The target was an acyl carrier protein from Bacteria candidate phyla, possibly a single domain of the full protein. The site was an acidic, largely helical surface, where glutamates and aspartates surrounded a few exposed hydrophobic side chains, and the binder was an antibody Fv. Every structure and outcome here was computed, and none rests on a binding experiment.

Target sequence: MASIEERVRDLVIEQLGVKPEDVTPEASFIDDLGADSLDTVELVMAFEEAFDLEIPDEDAEKMVTVGDAVKYLESRQTS

Starting design: VH: EVKLVESGGGLVKPGGSLKLSCTASGITLSDYGMSWVRQIPEKRLEWVASIETGGSTYYPDSVKGRFTISRDNVRNILYLQMSSLRSEDTALYYCARYRFFKYWGQGTLVTVSS VL: DIVMTQAAFSNPVTLGTSASISCRSTKSLERRRGHSALYWYLQKPGQSPQLLIYQVSKRFSGVPDRFSSSGSGTDFTLRISRVEAEDVGVYYCAQALGSSATFGGGTKLEIK

Numbering runs sequentially along each chain. Binder residues are marked heavy or light, and unmarked residues belong to the target.

In the starting model, the heavy chain met the stretch from E48 to D57 and placed heavy F100 against V41 and M45. The light chain reached E14 to L16, the region from L33 to E42, and M45 and E49.

## Trial 1

Light H35R + light S99K outperformed the starting design in silico, and both mutations were kept. In CDR-L1, light H35 had rested against L16 and hydrogen-bonded to the Q15 backbone. The arginine bonded to the L16 backbone instead and formed a salt bridge with D39. Light 99, in CDR-L3, made no lasting contact as either residue. Added positive charge plausibly suited the acidic surface, though the two contributions could not be separated.

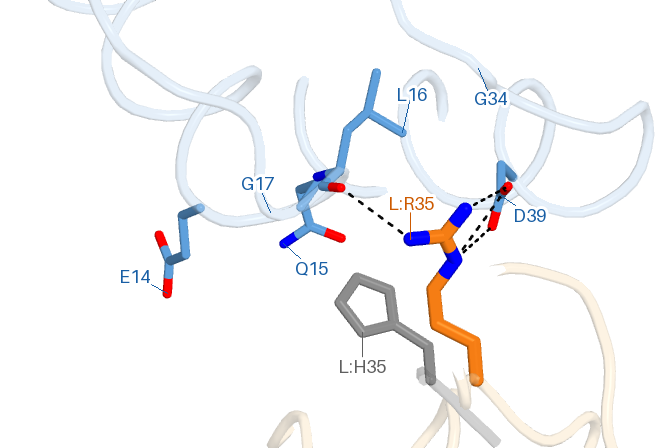
Light H35R is shown near Q15, L16 and D39, with the old side chain gray, the new one orange and target residues blue. Here and below, any dashes link polar atoms that lie close in one sampled model; some don't hold up in repeat predictions, and the text doesn't count them.

## Trial 2

Heavy Y32I + heavy T53I was predicted to destabilize the complex relative to the best design so far and was dropped. In CDR-H1, heavy Y32 had covered I55 and P56, whereas isoleucine lay against D57. In CDR-H2, heavy I53 retained the threonine's contact with D57 and added E58. Heavy R97 gained a salt bridge to D57, while heavy K102 lost its bridge to E49. Setting two hydrocarbon side chains beside carboxylates was probably a poor exchange for the aromatic contact.

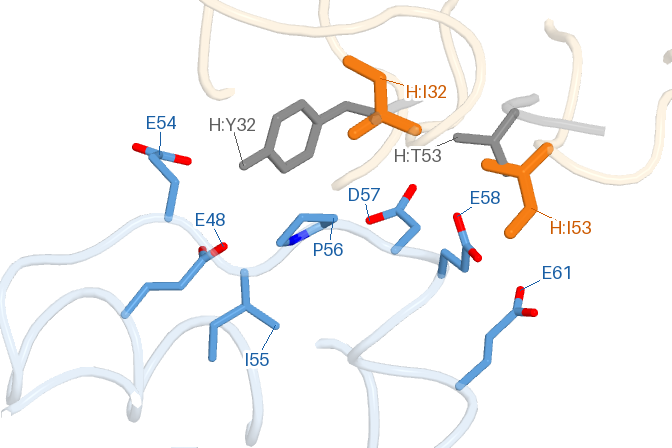
Heavy Y32I + heavy T53I is shown with I55, P56, D57 and E58.

## Trial 3

Heavy Y32A + light R35G underperformed severely in silico and was discarded. The mutations removed the ring lying over I55 and P56 and the arginine that engaged L16 and D39. The variant could not be placed reliably on the target, so its contacts were unknown. Stripping side chains from both ends of the interface may have left too little to hold it in position.

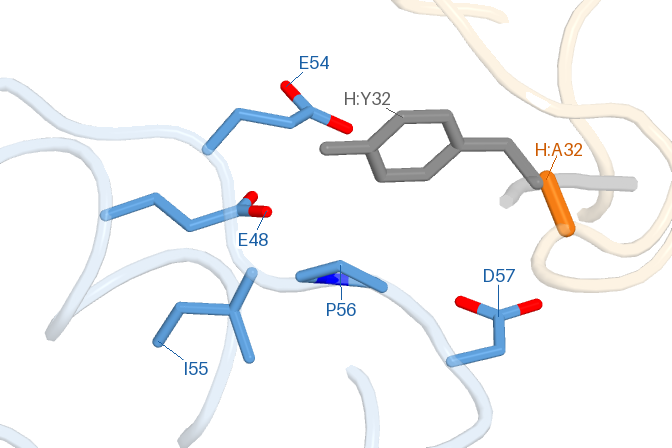
The position of heavy Y32A is shown near I55, P56 and D57.

## Trial 4

Heavy T53S + light A37S left predicted stability essentially unchanged and was not adopted. Heavy S53 stayed against D57, as threonine had, and added a hydrogen bond to it. Light 37, in CDR-L1, only grazed L38 as either alanine or serine. The extra hydrogen bond brought no evident gain in this pairing.

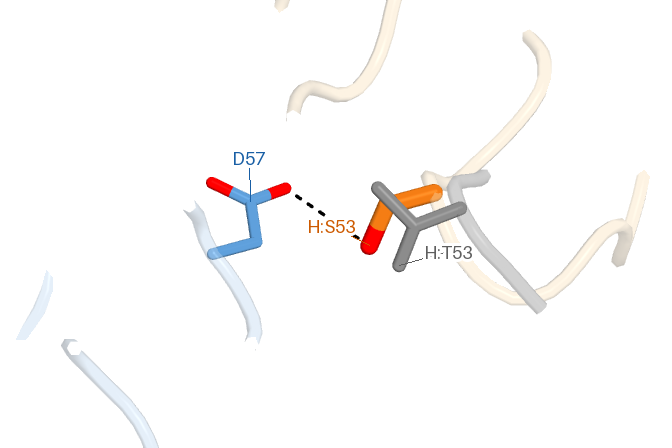
Heavy T53S is shown beside D57.

## Trial 5

Heavy S30G + light R33N + light A37S performed on a par with the best design so far in silico, which therefore stayed in place. Heavy 30 was out of contact before and after. Light R33 had by now only brushed L16, G17, V18 and L33, whereas asparagine hydrogen-bonded to D39. Light S37 traded faint contact with L38 for a hydrogen bond to E42. However, light R31 and light Q55 lost their polar links to E42, so gains and losses may have cancelled.

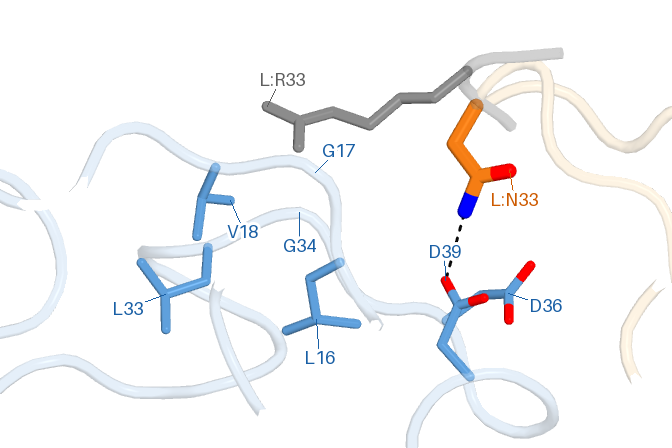
Light R33N is shown among L16, G17, V18, L33 and D39.

## Trial 6

Heavy T53S + light R33N was predicted to stabilize the complex and became the best design so far. Heavy S53 again added a hydrogen bond to D57. Light N33 replaced the arginine's loose contacts around L16 and L33 with a faint one at D39. Small polar residues may have fitted these edges better, but each mutation had also appeared in a neutral trial, and the contacts did not explain why this pairing differed.

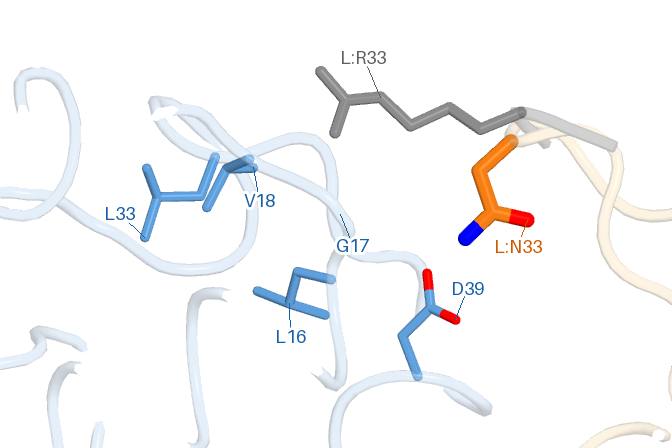
Light R33N is shown with L16, G17, V18, L33 and D39.

## Trial 7

Heavy Y32W + heavy K102R underperformed in silico and was set aside. The tryptophan lay against E54, giving up the tyrosine's contacts with I55 and P56. In CDR-H3, heavy R102 preserved the lysine's salt bridges to E48, E49 and E54. The displaced ring was the more visible change, although a cost from the bulkier arginine could not be excluded.

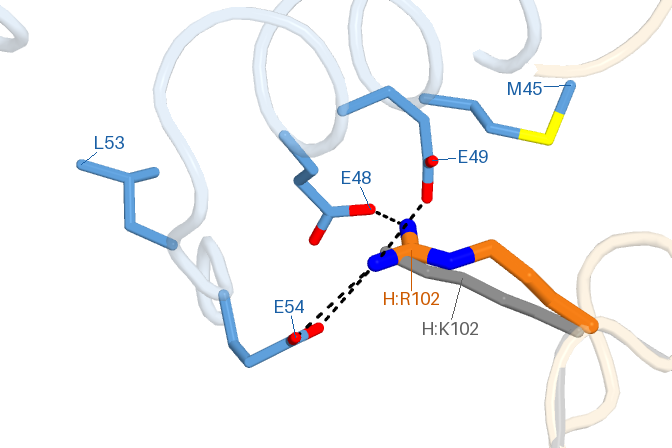
Heavy K102R is shown facing E48, E49 and E54.

## Trial 8

Light E30L + light R35H was predicted to destabilize the complex strongly, and neither mutation was retained. Light 30 had no persistent target contact as glutamate or leucine. Light R35 made only glancing contacts with Q15, L16 and D39 in the current model, and the restored histidine skimmed E14 and Q15. Such faint contacts did not account for so large a drop. Losing the arginine's charge, or altering the shape of CDR-L1, may have mattered.

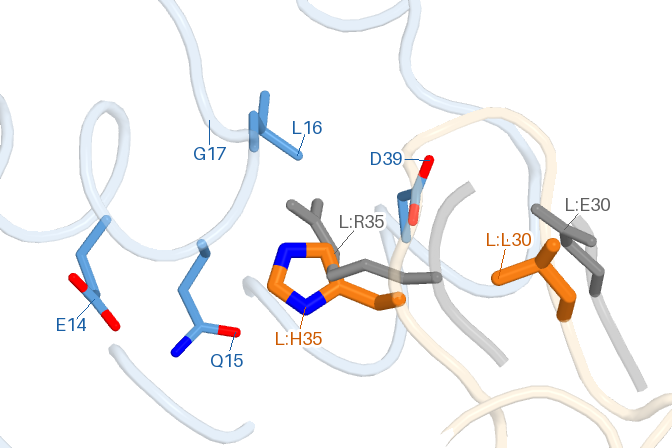
Light R35H + light E30L is shown near E14, Q15, L16 and D39.

## Trial 9

Heavy D31F + light F60A fell short of the best design so far in silico and was not kept. Heavy F31 preserved the aspartate's contact with P56 and its backbone hydrogen bond to D57, so the ring added nothing apparent. In CDR-L2, light F60 had leaned on M45 and E49, but alanine scarcely reached E49. Light L51 also lost M45, while the light S61 backbone bonded to E49. Reduced cover over the methionine was a plausible cause.

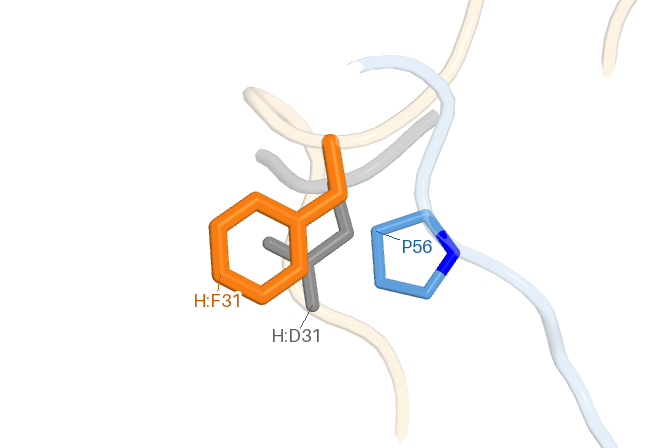
Heavy D31F is shown next to P56.

## Trial 10

For heavy F100T + heavy K102N + light A96W, the prediction was a much less stable complex, and the set was dropped. Heavy F100 had spanned L38, V41, E42 and M45, of which threonine retained only M45. Heavy N102 lost the salt bridges to E48, E49 and E54. In CDR-L3, light W96 pressed against L38 and V41, where alanine had hardly reached L38. That added contact apparently could not replace the central ring and the positive charge together.

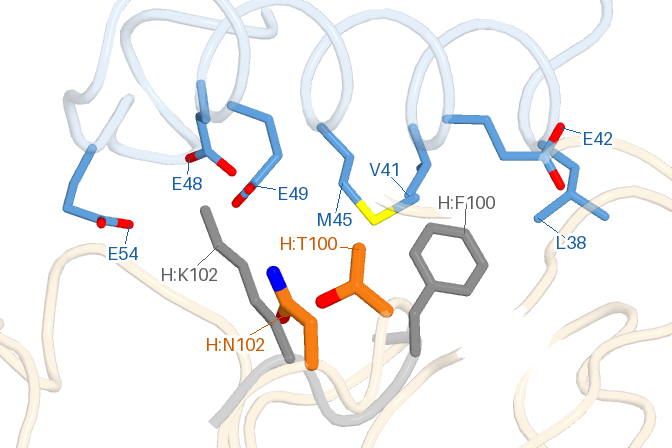
Heavy F100T + heavy K102N is shown with L38, V41, E42, M45, E48, E49 and E54.

## Trial 11

Heavy K102R + light F60A underperformed by a wide margin in silico and was discarded. Heavy R102 kept the bridges to E48, E49 and E54 and added contact with M45. Light A60 again gave up M45 and most of its contact with E49. Nearby, light Y54 and light K58 lost interactions with Q15, while light Q55 gained one. Both mutations had now underperformed with different partners, which suggested a preference for the original residues without isolating either.

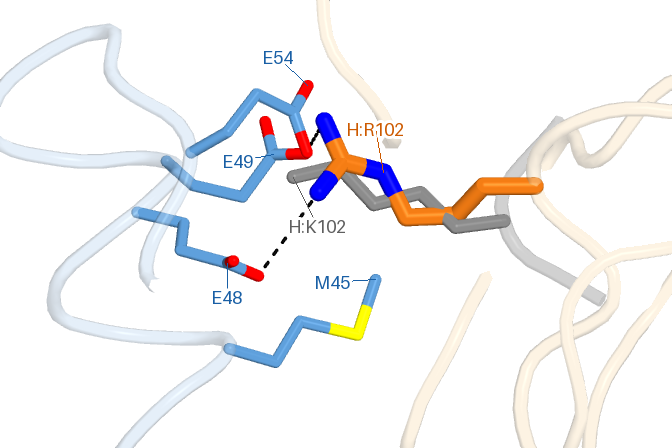
Heavy K102R is shown with M45, E48, E49 and E54.

## Trial 12

Heavy S53N + light Y54L was predicted to destabilize the complex, so the best design so far stood. Heavy N53 still touched D57 but lacked the serine's hydrogen bond. At framework position light 54, leucine kept contact with M45 but lost the tyrosine's contact and hydrogen bond with Q15. Light L51 also parted from M45. The tyrosine seemed well suited to this boundary, offering a ring to the methionine and a hydroxyl to the glutamine.

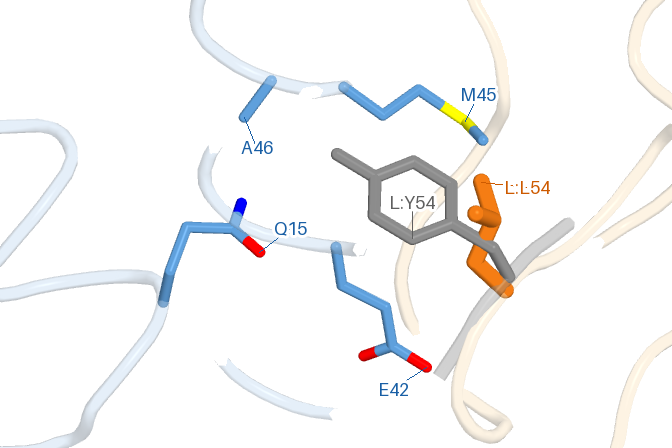
Light Y54L is shown near Q15 and M45.

## Trial 13

Light A37S + light V56G + light A96S far outperformed the best design so far in silico, and all were carried forward. Light 37 shifted its faint contact from L38 to E42, light 96 still just grazed L38, and light 56, in CDR-L2, stayed clear of the target.

The larger changes lay elsewhere. Light R32 settled against L16 and D39, and heavy K102 against M45. Meanwhile, heavy F100 left L38, and hydrogen bonds from heavy G33 to D57 and from light Y39 to E42 disappeared. The mutations may have acted indirectly by reseating the loops, but their own contacts did not explain the gain.

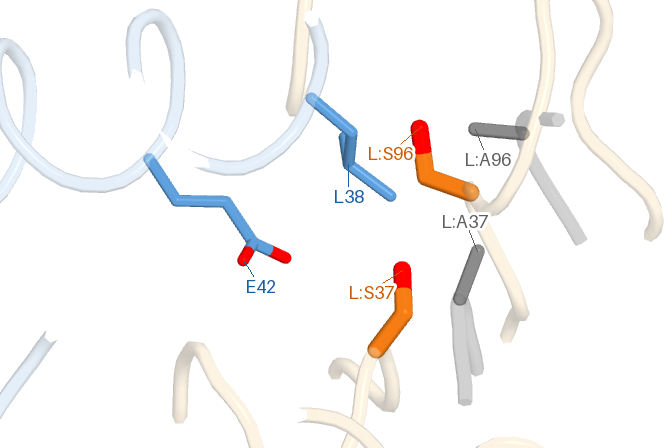
Light A37S + light A96S is shown with L38 and E42.

## Trial 14

Light R31L + light Y39R + light Y54R was predicted to destabilize the complex substantially and was not adopted. Light L31 kept contact with L38 but surrendered salt bridges to D36, D39 and E42. Light R39 bridged to E42, which tyrosine had only brushed. Light R54 retained M45, reached Q15 and A46, and bridged to E42 and E49. These new charge pairs apparently did not compensate for those removed, and crowding arginines around E42 may have carried its own cost.

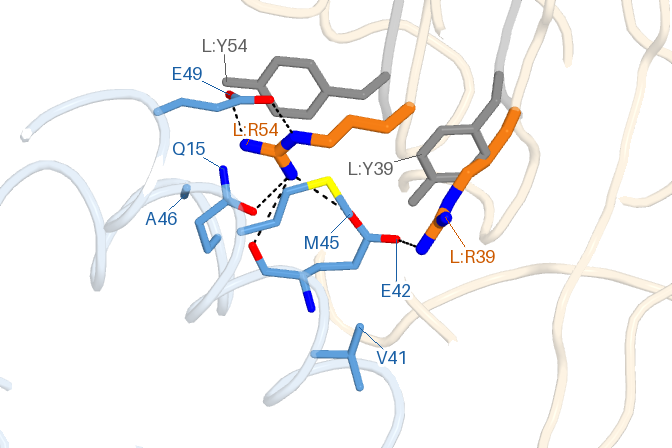
Light Y54R + light Y39R is shown around Q15, E42, M45, A46 and E49.

## Trial 15

Heavy F100L + heavy Y103D + light R32K badly underperformed in silico and was dropped. Heavy L100 touched V41, E42 and M45, just as phenylalanine had. Heavy D103 lost the tyrosine's contact and hydrogen bond with E54, and heavy K102 lost its bridge there too. Light R32 had lain against L16, bonded to the G34 backbone and bridged to D39, whereas lysine merely skimmed G34. Both the added negative charge and the missing guanidinium group, with its several hydrogen-bond donors, could have contributed.

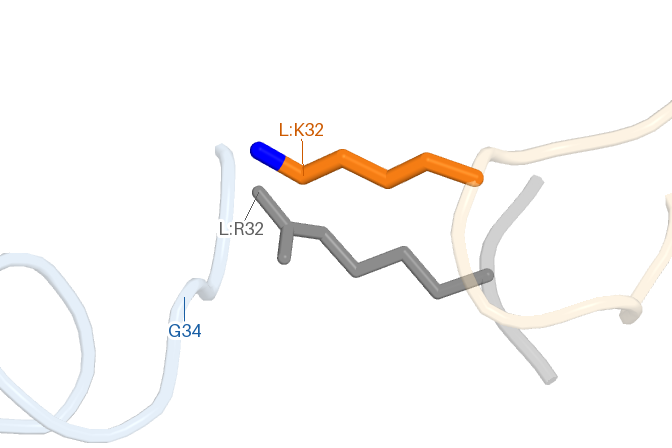
Light R32K is shown near G34, with the old binder superimposed on the new pose.

## Trial 16

Heavy R97S + heavy R99F + light Y54M was predicted to be strongly destabilizing and was discarded. Heavy R97 had formed salt bridges with E48 and E54, heavy R99 had lightly touched L38 and V41, and light Y54 had rested against M45 and E49. No dependable binding arrangement emerged, leaving the new contacts unknown. Removing both CDR-H3 arginines probably weakened the modelled attraction to this acidic face.

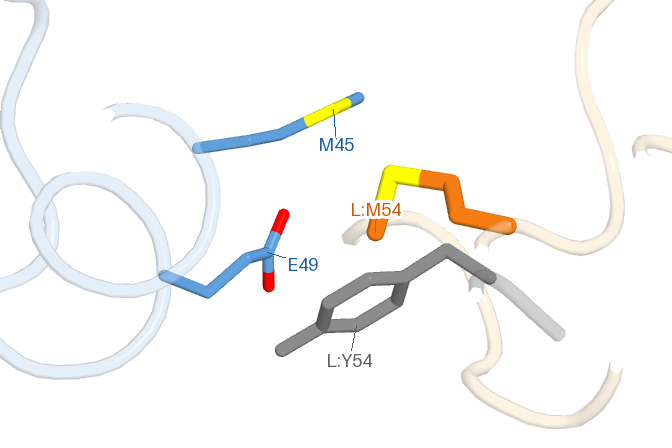
The position of light Y54M is shown near M45 and E49.

## Trial 17

In silico, heavy D31Q + heavy R97E + heavy Y103L greatly underperformed, and none was kept. Heavy Q31 retained the backbone bond to D57 and moved from P56 to E58. Heavy E97 lost the salt bridges to E48 and E54 and sat near the similarly charged D57. Heavy L103 no longer engaged E54. The charge reversal was the likeliest culprit, though it was not tested alone.

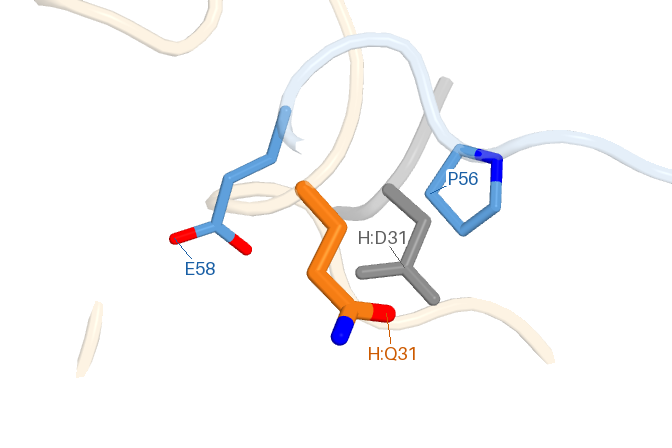
Heavy D31Q is shown beside P56 and E58.

## Trial 18

Heavy Y32W + heavy R99S + light N33R was predicted to destabilize the complex sharply and was not retained. Here tryptophan matched the tyrosine's contacts with E54, I55 and P56. Heavy S99 faintly touched V41 but no longer L38. Light R33 bonded to the G17 backbone, replacing the asparagine's bond to the E14 backbone. Light R32 eased away from D39, and heavy K102 from M45. These modest shifts did not clearly explain the size of the loss.

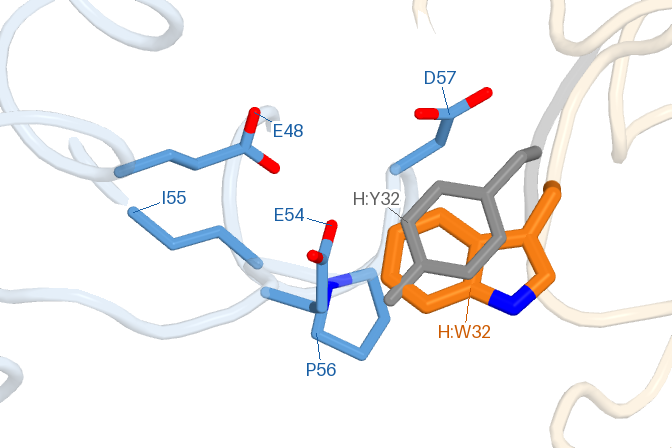
Heavy Y32W is shown with E54, I55 and P56.

## The final design

The best design overall came from trial 13. It carried heavy T53S + light R33N + light H35R + light A37S + light V56G + light A96S + light S99K. It far outperformed the starting design in silico, and its interface was modelled with confidence.

Final sequence: VH: EVKLVESGGGLVKPGGSLKLSCTASGITLSDYGMSWVRQIPEKRLEWVASIESGGSTYYPDSVKGRFTISRDNVRNILYLQMSSLRSEDTALYYCARYRFFKYWGQGTLVTVSS VL: DIVMTQAAFSNPVTLGTSASISCRSTKSLERRNGRSSLYWYLQKPGQSPQLLIYQGSKRFSGVPDRFSSSGSGTDFTLRISRVEAEDVGVYYCAQSLGKSATFGGGTKLEIK

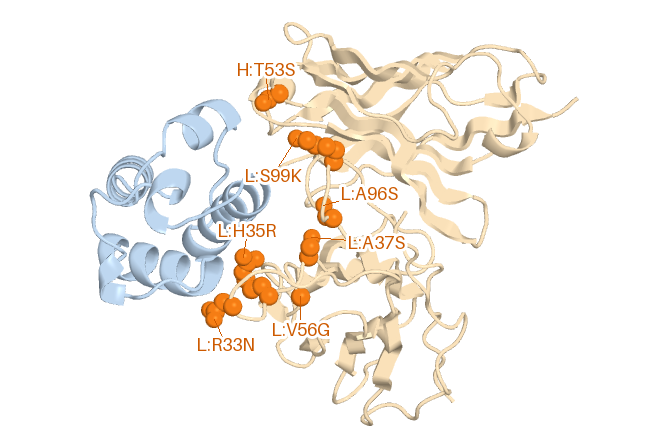
The whole final complex is shown with the target pale blue, the binder pale orange and side chains that differ from the start as orange spheres.

## What the target favors

The predictions favor well-placed positive charge around an aromatic center, although mutations always came in groups and individual preferences remain inferences. Heavy R97 and heavy K102 serve the cluster of E48, E49 and E54. Arginines at light 31, 32 and 35 serve D36, D39 and E42, while light K58 pairs with E14.

Aromatic side chains are favored at heavy 100 over V41 and M45, at light 54 and 60 around M45 and E49, at heavy 32 over I55 and P56, and at heavy 103 beside E54. Small polar residues suit heavy 53, beside D57, and light 33, beside E14 and G17. The combination of light S37, light G56 and light S96 is favored despite little direct contact.

The predictions argue against removing or reversing the CDR-H3 positive charges, adding acids near E54, trimming the aromatic rings, or enlarging heavy Y32 to tryptophan. They also caution against treating lysine and arginine as interchangeable, or expecting new salt bridges to make up for established ones.